A nanobody against Arabidopsis putative small ubiquitin-related modifier 4

The starting design is a nanobody that lays its CDR3 loop along a strand in the ubiquitin-like domain of putative small ubiquitin-related modifier 4 from Arabidopsis thaliana. Every complex here is modeled, and every binding outcome is a prediction drawn from it, not a measurement.

Target: THVTLKVKGQDEEDFRVFWVRRNAKLLKMMELYTKMRGIEWNTFRFLFDGSRIREYHTPDELERKDGDEIDAMLCQQSG

Starting design: AVQLQASGGGFVQPGGSLRLSCAASGFTFSNYAMGWFRQAPGKEREFVSAISSSGGSTYYADSVKGRFTISRDNSKNTVYLQMNSLRAEDTATYYCARIEYIDDDDVVVFTPGGVWGQGTQVTVSS

This is the structural model for those sequences.
Amino acid sequence: THVTLKVKGQDEEDFRVFWVRRNAKLLKMMELYTKMRGIEWNTFRFLFDGSRIREYHTPDELERKDGDEIDAMLCQQSG
Amino acid sequence: AVQLQASGGGFVQPGGSLRLSCAASGFTFSNYAMGWFRQAPGKEREFVSAISSSGGSTYYADSVKGRFTISRDNSKNTVYLQMNSLRAEDTATYYCARIEYIDDDDVVVFTPGGVWGQGTQVTVSS
């Protein structure tokens, strides 16, 4: 009923592992990751195997497995 | 330096029990949630259980729910995992770790390269 997802930034210190319910929307994971990185201005784009995943998806809808890696890419950093 | 030391593993028959301990030092233990993880040979490290900083909320992977109980003693800077009704599939090296975030929506966040203890081996075999 839960899945472990690895969210990777560019540096090792930006790497976080999330244990979340399979039927919960990924919005919370995305918000938490962004806040933990100290960035509220821009949101990350989150990619699985190069394909963008969205905040309204759930791990179940995306057929995610334990240990799946999600790349967190900054979409914009300057104002 | 932050240190976590897991202990209490051993050999046990199926159906048996073990109690793991994890002693913490180098940080304010009572401010942090703590968790247990395990890794069997050839598999990735998996979440087992977590407990909030106060001990008021506990979280369990489905595979261990009802059989394992996590607890903590903040006066001793120690987190425990009581493992009952052990099965062969529980065989693994067990690790404790400091948890970066935990909440009532069953969200647990940790850093793979963060604070981990040395593992303690649990072997369940007839």

Numbering is sequential along each chain, with no antibody scheme. Among the residues discussed, those below 40 are the target's and the rest are the binder's.

Binder Val108 and Phe110 pair their backbones with target Trp19 and Val17. Between them, Val109 rests against Arg16, Phe18 and Met36, while Tyr101 covers the helical Leu32 and Met36, and Pro112 lies on Phe15 and Val17. Acidic CDR3 residues form salt bridges with target Arg16, Arg21 and Lys28. From the framework, Glu44 reaches Lys6, Phe47 meets Trp19, and Asp62 holds Thr1.

Q: What happens on changing tyrosine 59 to aspartate, tyrosine 101 to tryptophan and aspartate 103 to proline?

A: The candidate is far less likely to bind, by the model, and has no reliable pose. Proline gives up the salt bridge to target Lys28, and tryptophan may crowd Leu32 and Met36.

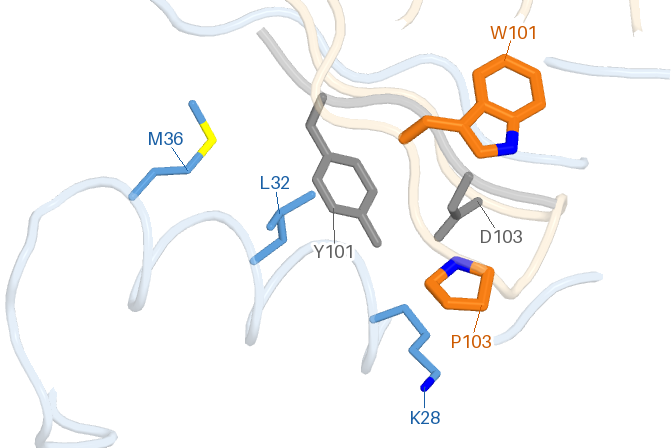
Tyrosine 101 to tryptophan and aspartate 103 to proline, old side chains gray and new orange, with target Lys28, Leu32 and Met36 in blue. In every panel, a dashed line is a polar contact in that particular model; only those that persist from model to model count as bonds in the text.

Q: How about aspartate 103 to tryptophan, valine 107 to tyrosine and valine 108 to phenylalanine?

A: This is far inferior by the score, with no dependable placement. The valines lie against target Trp19, Val20 and Lys28, where aromatic rings may be too bulky, and tryptophan cannot replace the charge facing Lys28.

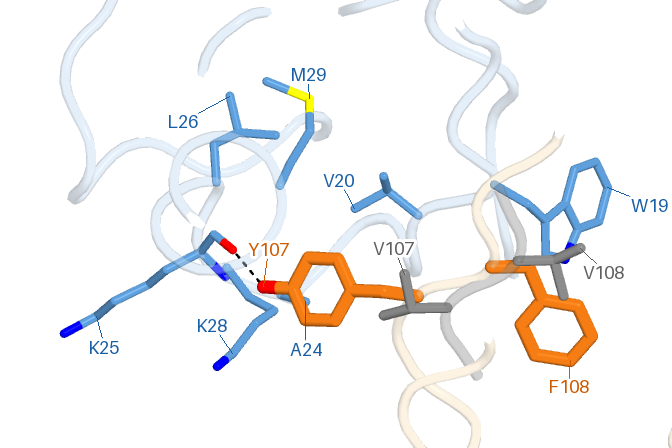
Valine 107 to tyrosine and valine 108 to phenylalanine, near target Trp19, Val20 and Lys28.

Q: And valine 108 to leucine, phenylalanine 110 to isoleucine and threonine 111 to serine?

A: By the model, binding is much less likely, and the pose is uncertain. Both residues pairing with target Val17 and Trp19 change, so side-chain shape may matter even where the backbone supplies the hydrogen bonds.

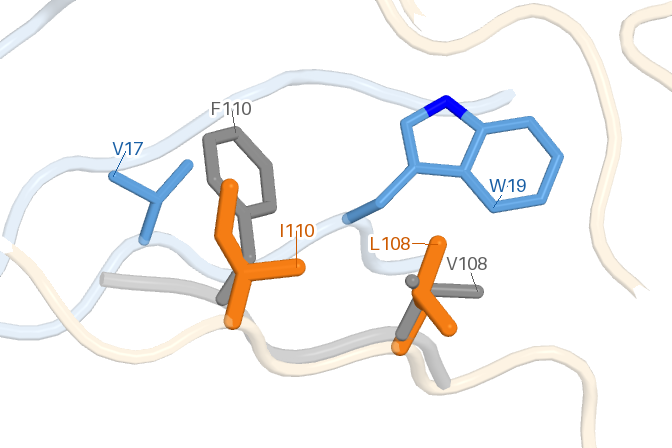
Valine 108 to leucine and phenylalanine 110 to isoleucine, with target Val17 and Trp19.

Q: What of valine 107 to leucine, valine 109 to serine and threonine 111 to arginine?

A: The score rates it far inferior, and no clear pose emerges. Polar serine probably suits target Phe18 and Met36 poorly, and arginine may repel target Arg16.

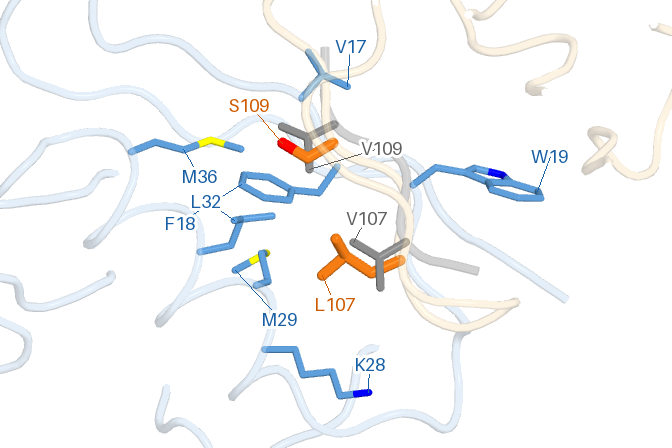
Valine 107 to leucine and valine 109 to serine, near target Phe18, Lys28 and Met36.

Q: What follows from tyrosine 101 to phenylalanine, aspartate 106 to leucine and phenylalanine 110 to leucine?

A: It is far less likely to bind, by the model. The pose shifts: position 106 leaves target His2 and Arg21 for the patch around Phe18 and Leu32, and position 110 loses its pairing with Val17. Leu106 may pull the loop out of register by burying itself.

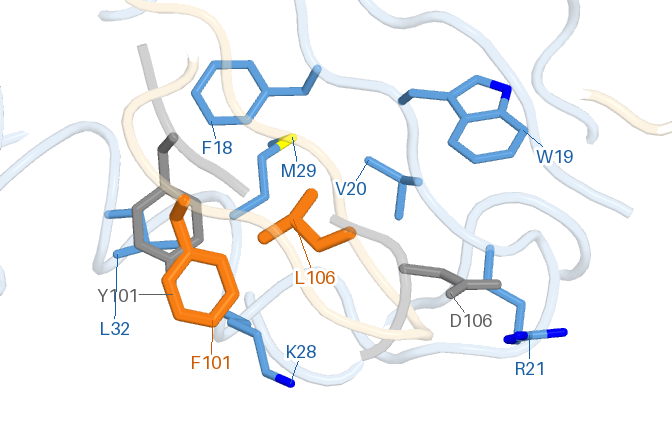
Aspartate 106 to leucine and tyrosine 101 to phenylalanine, with target Phe18, Lys28 and Leu32.

Q: How do glutamate 100 to glutamine, aspartate 106 to tryptophan and proline 112 to tyrosine fare?

A: They are far inferior by the score, leaving the pose unresolved. The charges that pair with target Arg16 and Arg21 both disappear, which plausibly contributes.

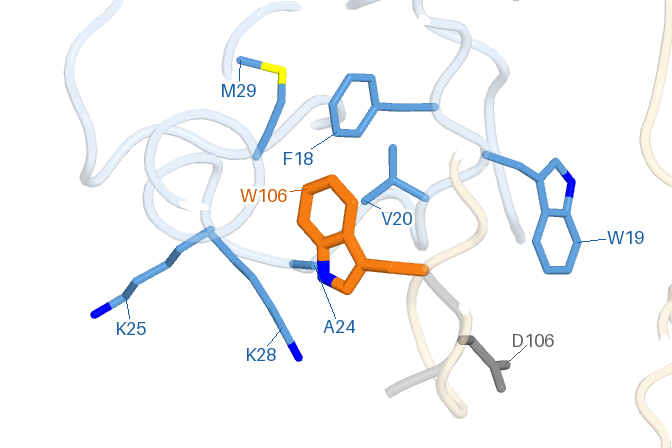
Aspartate 106 to tryptophan, near target Phe18, Val20 and Lys28.

Q: What about aspartate 105 to glutamine, aspartate 106 to glutamate and valine 109 to isoleucine?

A: The model finds binding much less likely. A salt bridge to target Lys28 becomes a hydrogen bond, but Glu106 keeps His2 and Arg21, and Ile109 adds Leu32. These contacts do not explain so large a drop.

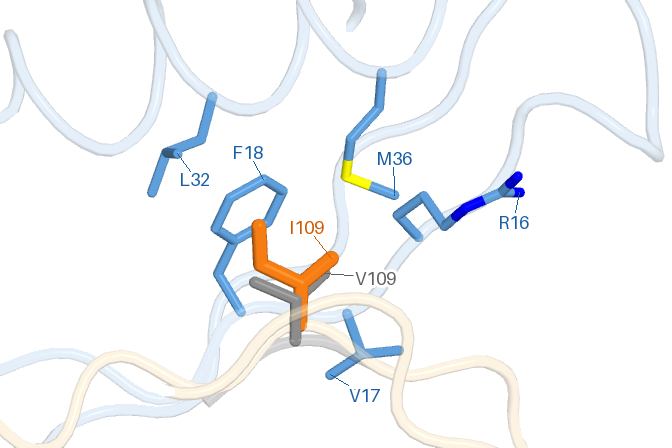
Valine 109 to isoleucine, with target Arg16, Phe18, Leu32 and Met36.

Q: Suppose we take aspartate 105 to tryptophan, valine 108 to methionine and proline 112 to tyrosine?

A: By the score it is far inferior, with no trustworthy pose. Target Lys28 loses an acidic partner, and methionine may hold the strand beside Trp19 less well than branched valine.

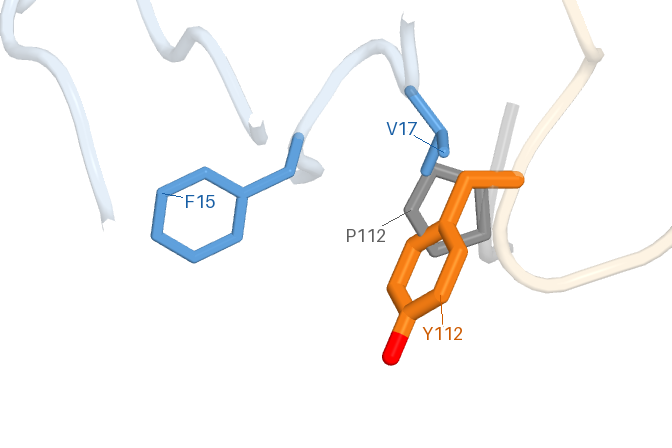
Proline 112 to tyrosine, beside target Phe15 and Val17.

Q: And valine 109 to alanine, phenylalanine 110 to leucine and proline 112 to serine?

A: Binding becomes far less likely, by the model, which cannot place the binder reliably. Each change trims nonpolar surface, probably leaving target Phe15, Val17 and Phe18 less covered.

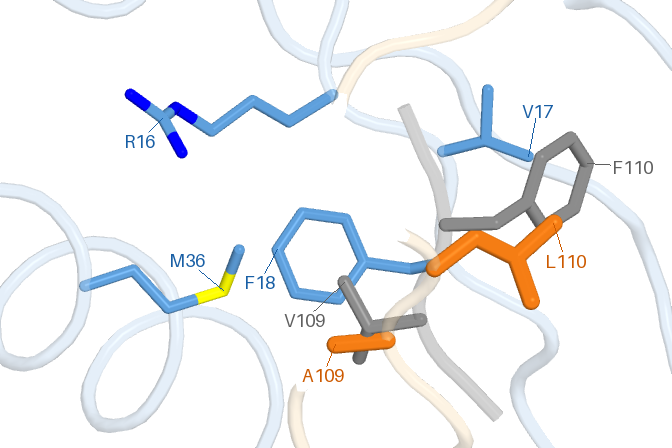
Valine 109 to alanine and phenylalanine 110 to leucine, with target Val17, Phe18 and Met36.

Q: What comes of tyrosine 101 to isoleucine, valine 109 to proline and proline 112 to asparagine?

A: The result is far inferior by the score, and its pose is uncertain. Proline lands between the residues paired with target Val17 and Trp19, where its ring could distort the strand.

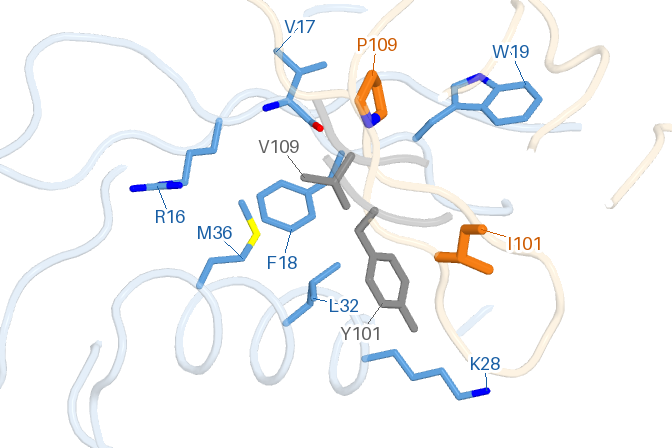
Valine 109 to proline and tyrosine 101 to isoleucine, near target Phe18, Leu32 and Met36.

Q: What of tyrosine 101 to phenylalanine, valine 109 to proline and proline 112 to glycine?

A: This too is much less likely to bind, by the model, and lacks a clear pose. Keeping a ring at 101 is not enough. Pro109 remains a suspect, though glycine also removes the side chain covering target Phe15.

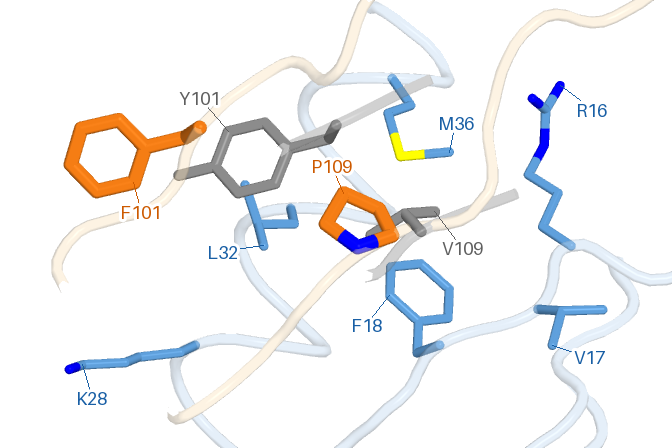
Valine 109 to proline and tyrosine 101 to phenylalanine, near target Phe18, Leu32 and Met36.

Q: How about glutamate 100 to aspartate, aspartate 106 to glycine and threonine 111 to asparagine?

A: It is superior by the score and replaces the start as the current lead. Asp100 keeps the salt bridge to target Arg16, and Asn111 settles against that arginine, which threonine only grazes. Gly106 gives up the Arg21 salt bridge but bonds to His2 through its backbone, and Tyr59 closes on Trp19. Glycine may relax the loop, though no change is tested alone.

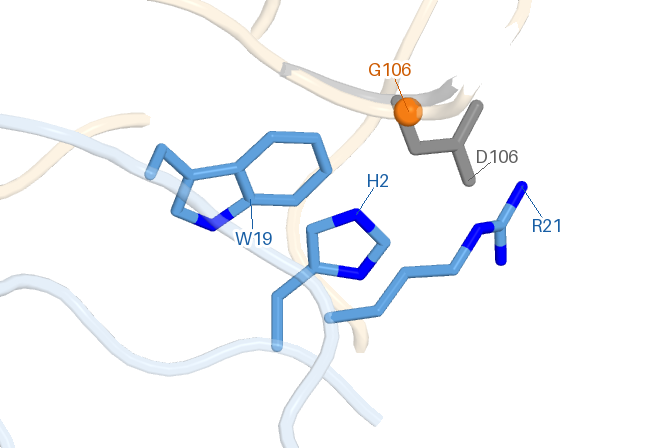
Aspartate 106 to glycine, with target His2, Trp19 and Arg21.

Q: What happens with tyrosine 59 to histidine, valine 107 to aspartate and phenylalanine 110 to asparagine?

A: By the model, it is far less likely to bind than the current lead. Asp107 finds target Arg21 and Lys28, but the pose shifts, position 110 stops covering Val17, and Asp100 loses Arg16. New salt bridges apparently cannot make up for the displaced strand.

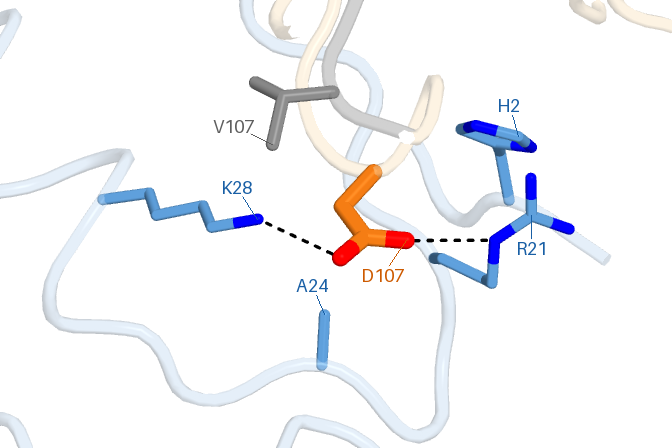
Valine 107 to aspartate near target Arg21 and Lys28, with the old binder laid onto the new pose.

Q: And valine 109 to tyrosine, phenylalanine 110 to tyrosine and proline 112 to leucine?

A: This candidate is inferior by the score. Tyr110 preserves the pairing with target Val17, and Leu112 adds a backbone bond to Phe15. Tyr109 hydrogen-bonds to Arg16, perhaps at the expense of Asp100 and Asn111, which both lose that residue.

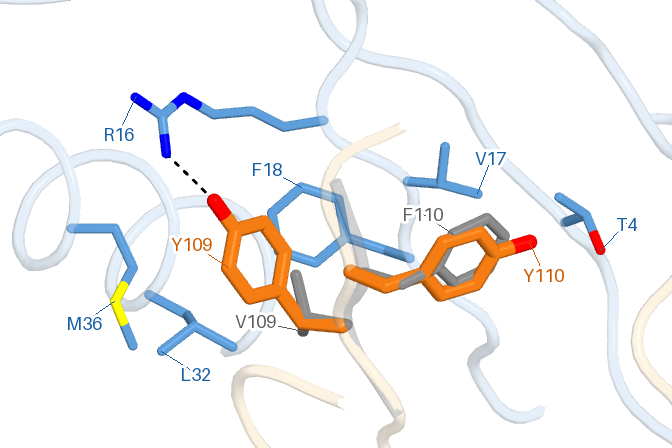
Valine 109 to tyrosine and phenylalanine 110 to tyrosine, with target Arg16, Val17 and Phe18.

Q: What follows from tyrosine 59 to histidine, aspartate 105 to phenylalanine and phenylalanine 110 to tryptophan?

A: It is more likely to bind, by the model, and becomes the current lead. Trp110 keeps the backbone pairing and spreads across target Thr4, Val17 and Trp19, while His59 stays on Trp19. Lys28 loses its salt bridges from 103 and 105 but gains a hydrogen bond from Tyr101. The broader ring at 110 is a plausible cause, though not an isolated one.

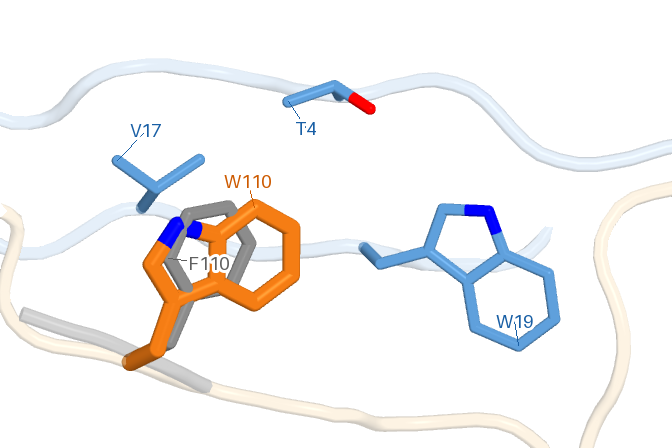
Phenylalanine 110 to tryptophan, with target Thr4, Val17 and Trp19.

Q: How do phenylalanine 105 to serine, glycine 106 to leucine and valine 107 to tryptophan fare?

A: The score rates them far inferior. Leu106 again enters the patch at target Phe18 and Leu32, and Trp107 pairs with Trp19, suggesting a slipped register. The shifted binder loses its salt bridges to Lys6 and Arg16.

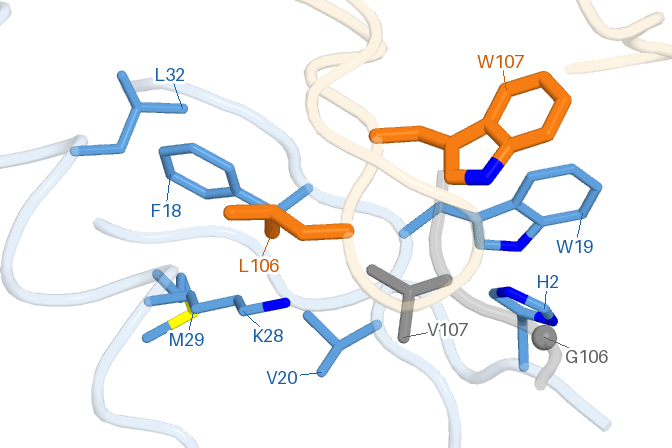
Glycine 106 to leucine and valine 107 to tryptophan near target Phe18, Trp19 and Leu32, with the old binder laid onto the new pose.

Q: What about phenylalanine 105 to glutamate, tryptophan 110 to glutamine and asparagine 111 to phenylalanine?

A: The model makes binding far less likely and offers no dependable pose. Restoring an acid at 105 does not rescue it, and glutamine probably cannot replace the ring over target Val17 and Trp19.

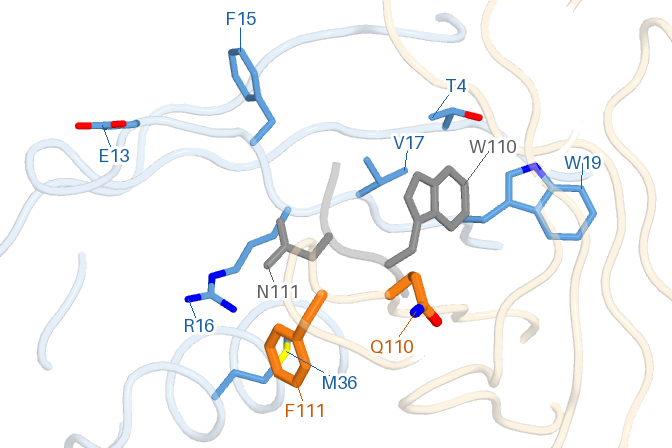
Tryptophan 110 to glutamine and asparagine 111 to phenylalanine, near target Arg16, Val17 and Trp19.

Q: Suppose we take tyrosine 101 to valine, glycine 106 to histidine and proline 112 to isoleucine?

A: By the score, that is inferior. Ile112 adds a backbone bond to target Phe15, and His106 leans on His2 and Arg21. However, hydrogen bonds from 101 to Lys28 and from 105 to Arg21 vanish, losses that may outweigh the gains.

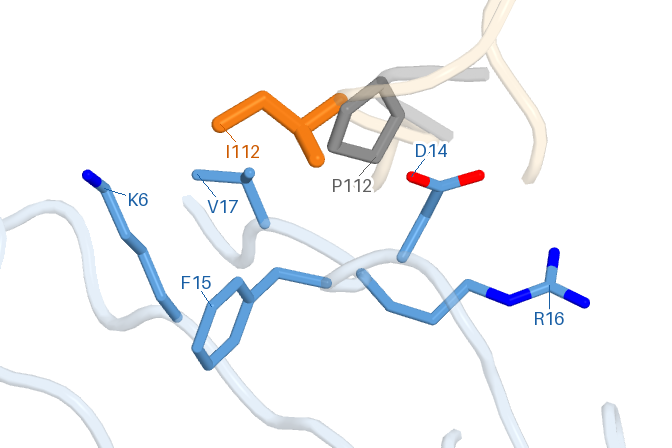
Proline 112 to isoleucine, with target Asp14, Phe15 and Val17.

Q: What of glycine 106 to aspartate, valine 109 to proline and asparagine 111 to threonine?

A: It is much less likely to bind, by the model, with no settled pose. Two changes restore starting residues that allow a defined pose, so suspicion again falls on proline in the paired strand.

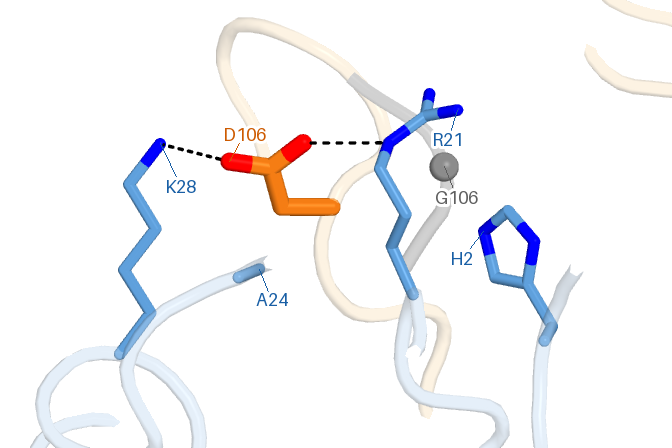
Glycine 106 to aspartate, near target His2 and Arg21.

The best design carries His59, Asp100, Phe105, Gly106, Trp110 and Asn111. It is far superior to the start by the score, and its predicted interface is moderately confident.

Final design: AVQLQASGGGFVQPGGSLRLSCAASGFTFSNYAMGWFRQAPGKEREFVSAISSSGGSTHYADSVKGRFTISRDNSKNTVYLQMNSLRAEDTATYYCARIDYIDDFGVVVWNPGGVWGQGTQVTVSS

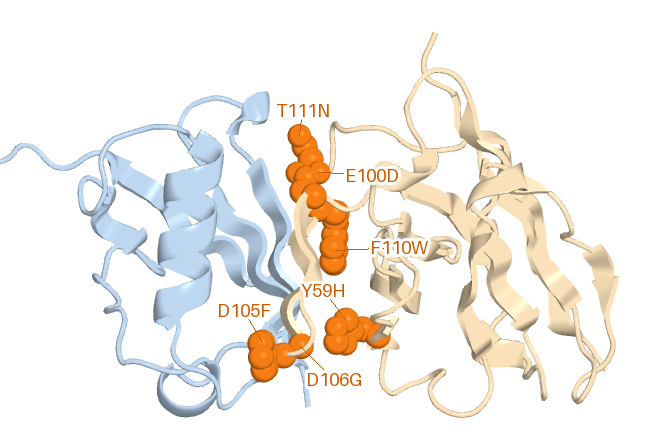
The final complex, target pale blue and binder pale orange, with side chains that differ from the start as orange spheres.

The predictions favor a binder whose CDR3 pairs with target Val17 and Trp19, using compact valines at 107 to 109, a broad aromatic ring at 110, and proline at 112 over Phe15. Around that core they favor Asp100 and Asn111 on target Arg16, Tyr101 by Lys28, Leu32 and Met36, and glycine at 106 beside His2. Rings at 47 and 59 cover Trp19, and acids at 44 and 62 meet Lys6 and Thr1, while the salt bridges to Arg21 and Lys28 appear dispensable.

Because the changes come in groups, single-residue lessons remain inferences. With that caution, the predictions argue against proline at 109, bulky hydrophobic residues at 106 or 107, a nonaromatic residue at 110, and new contacts gained by moving the strand out of register.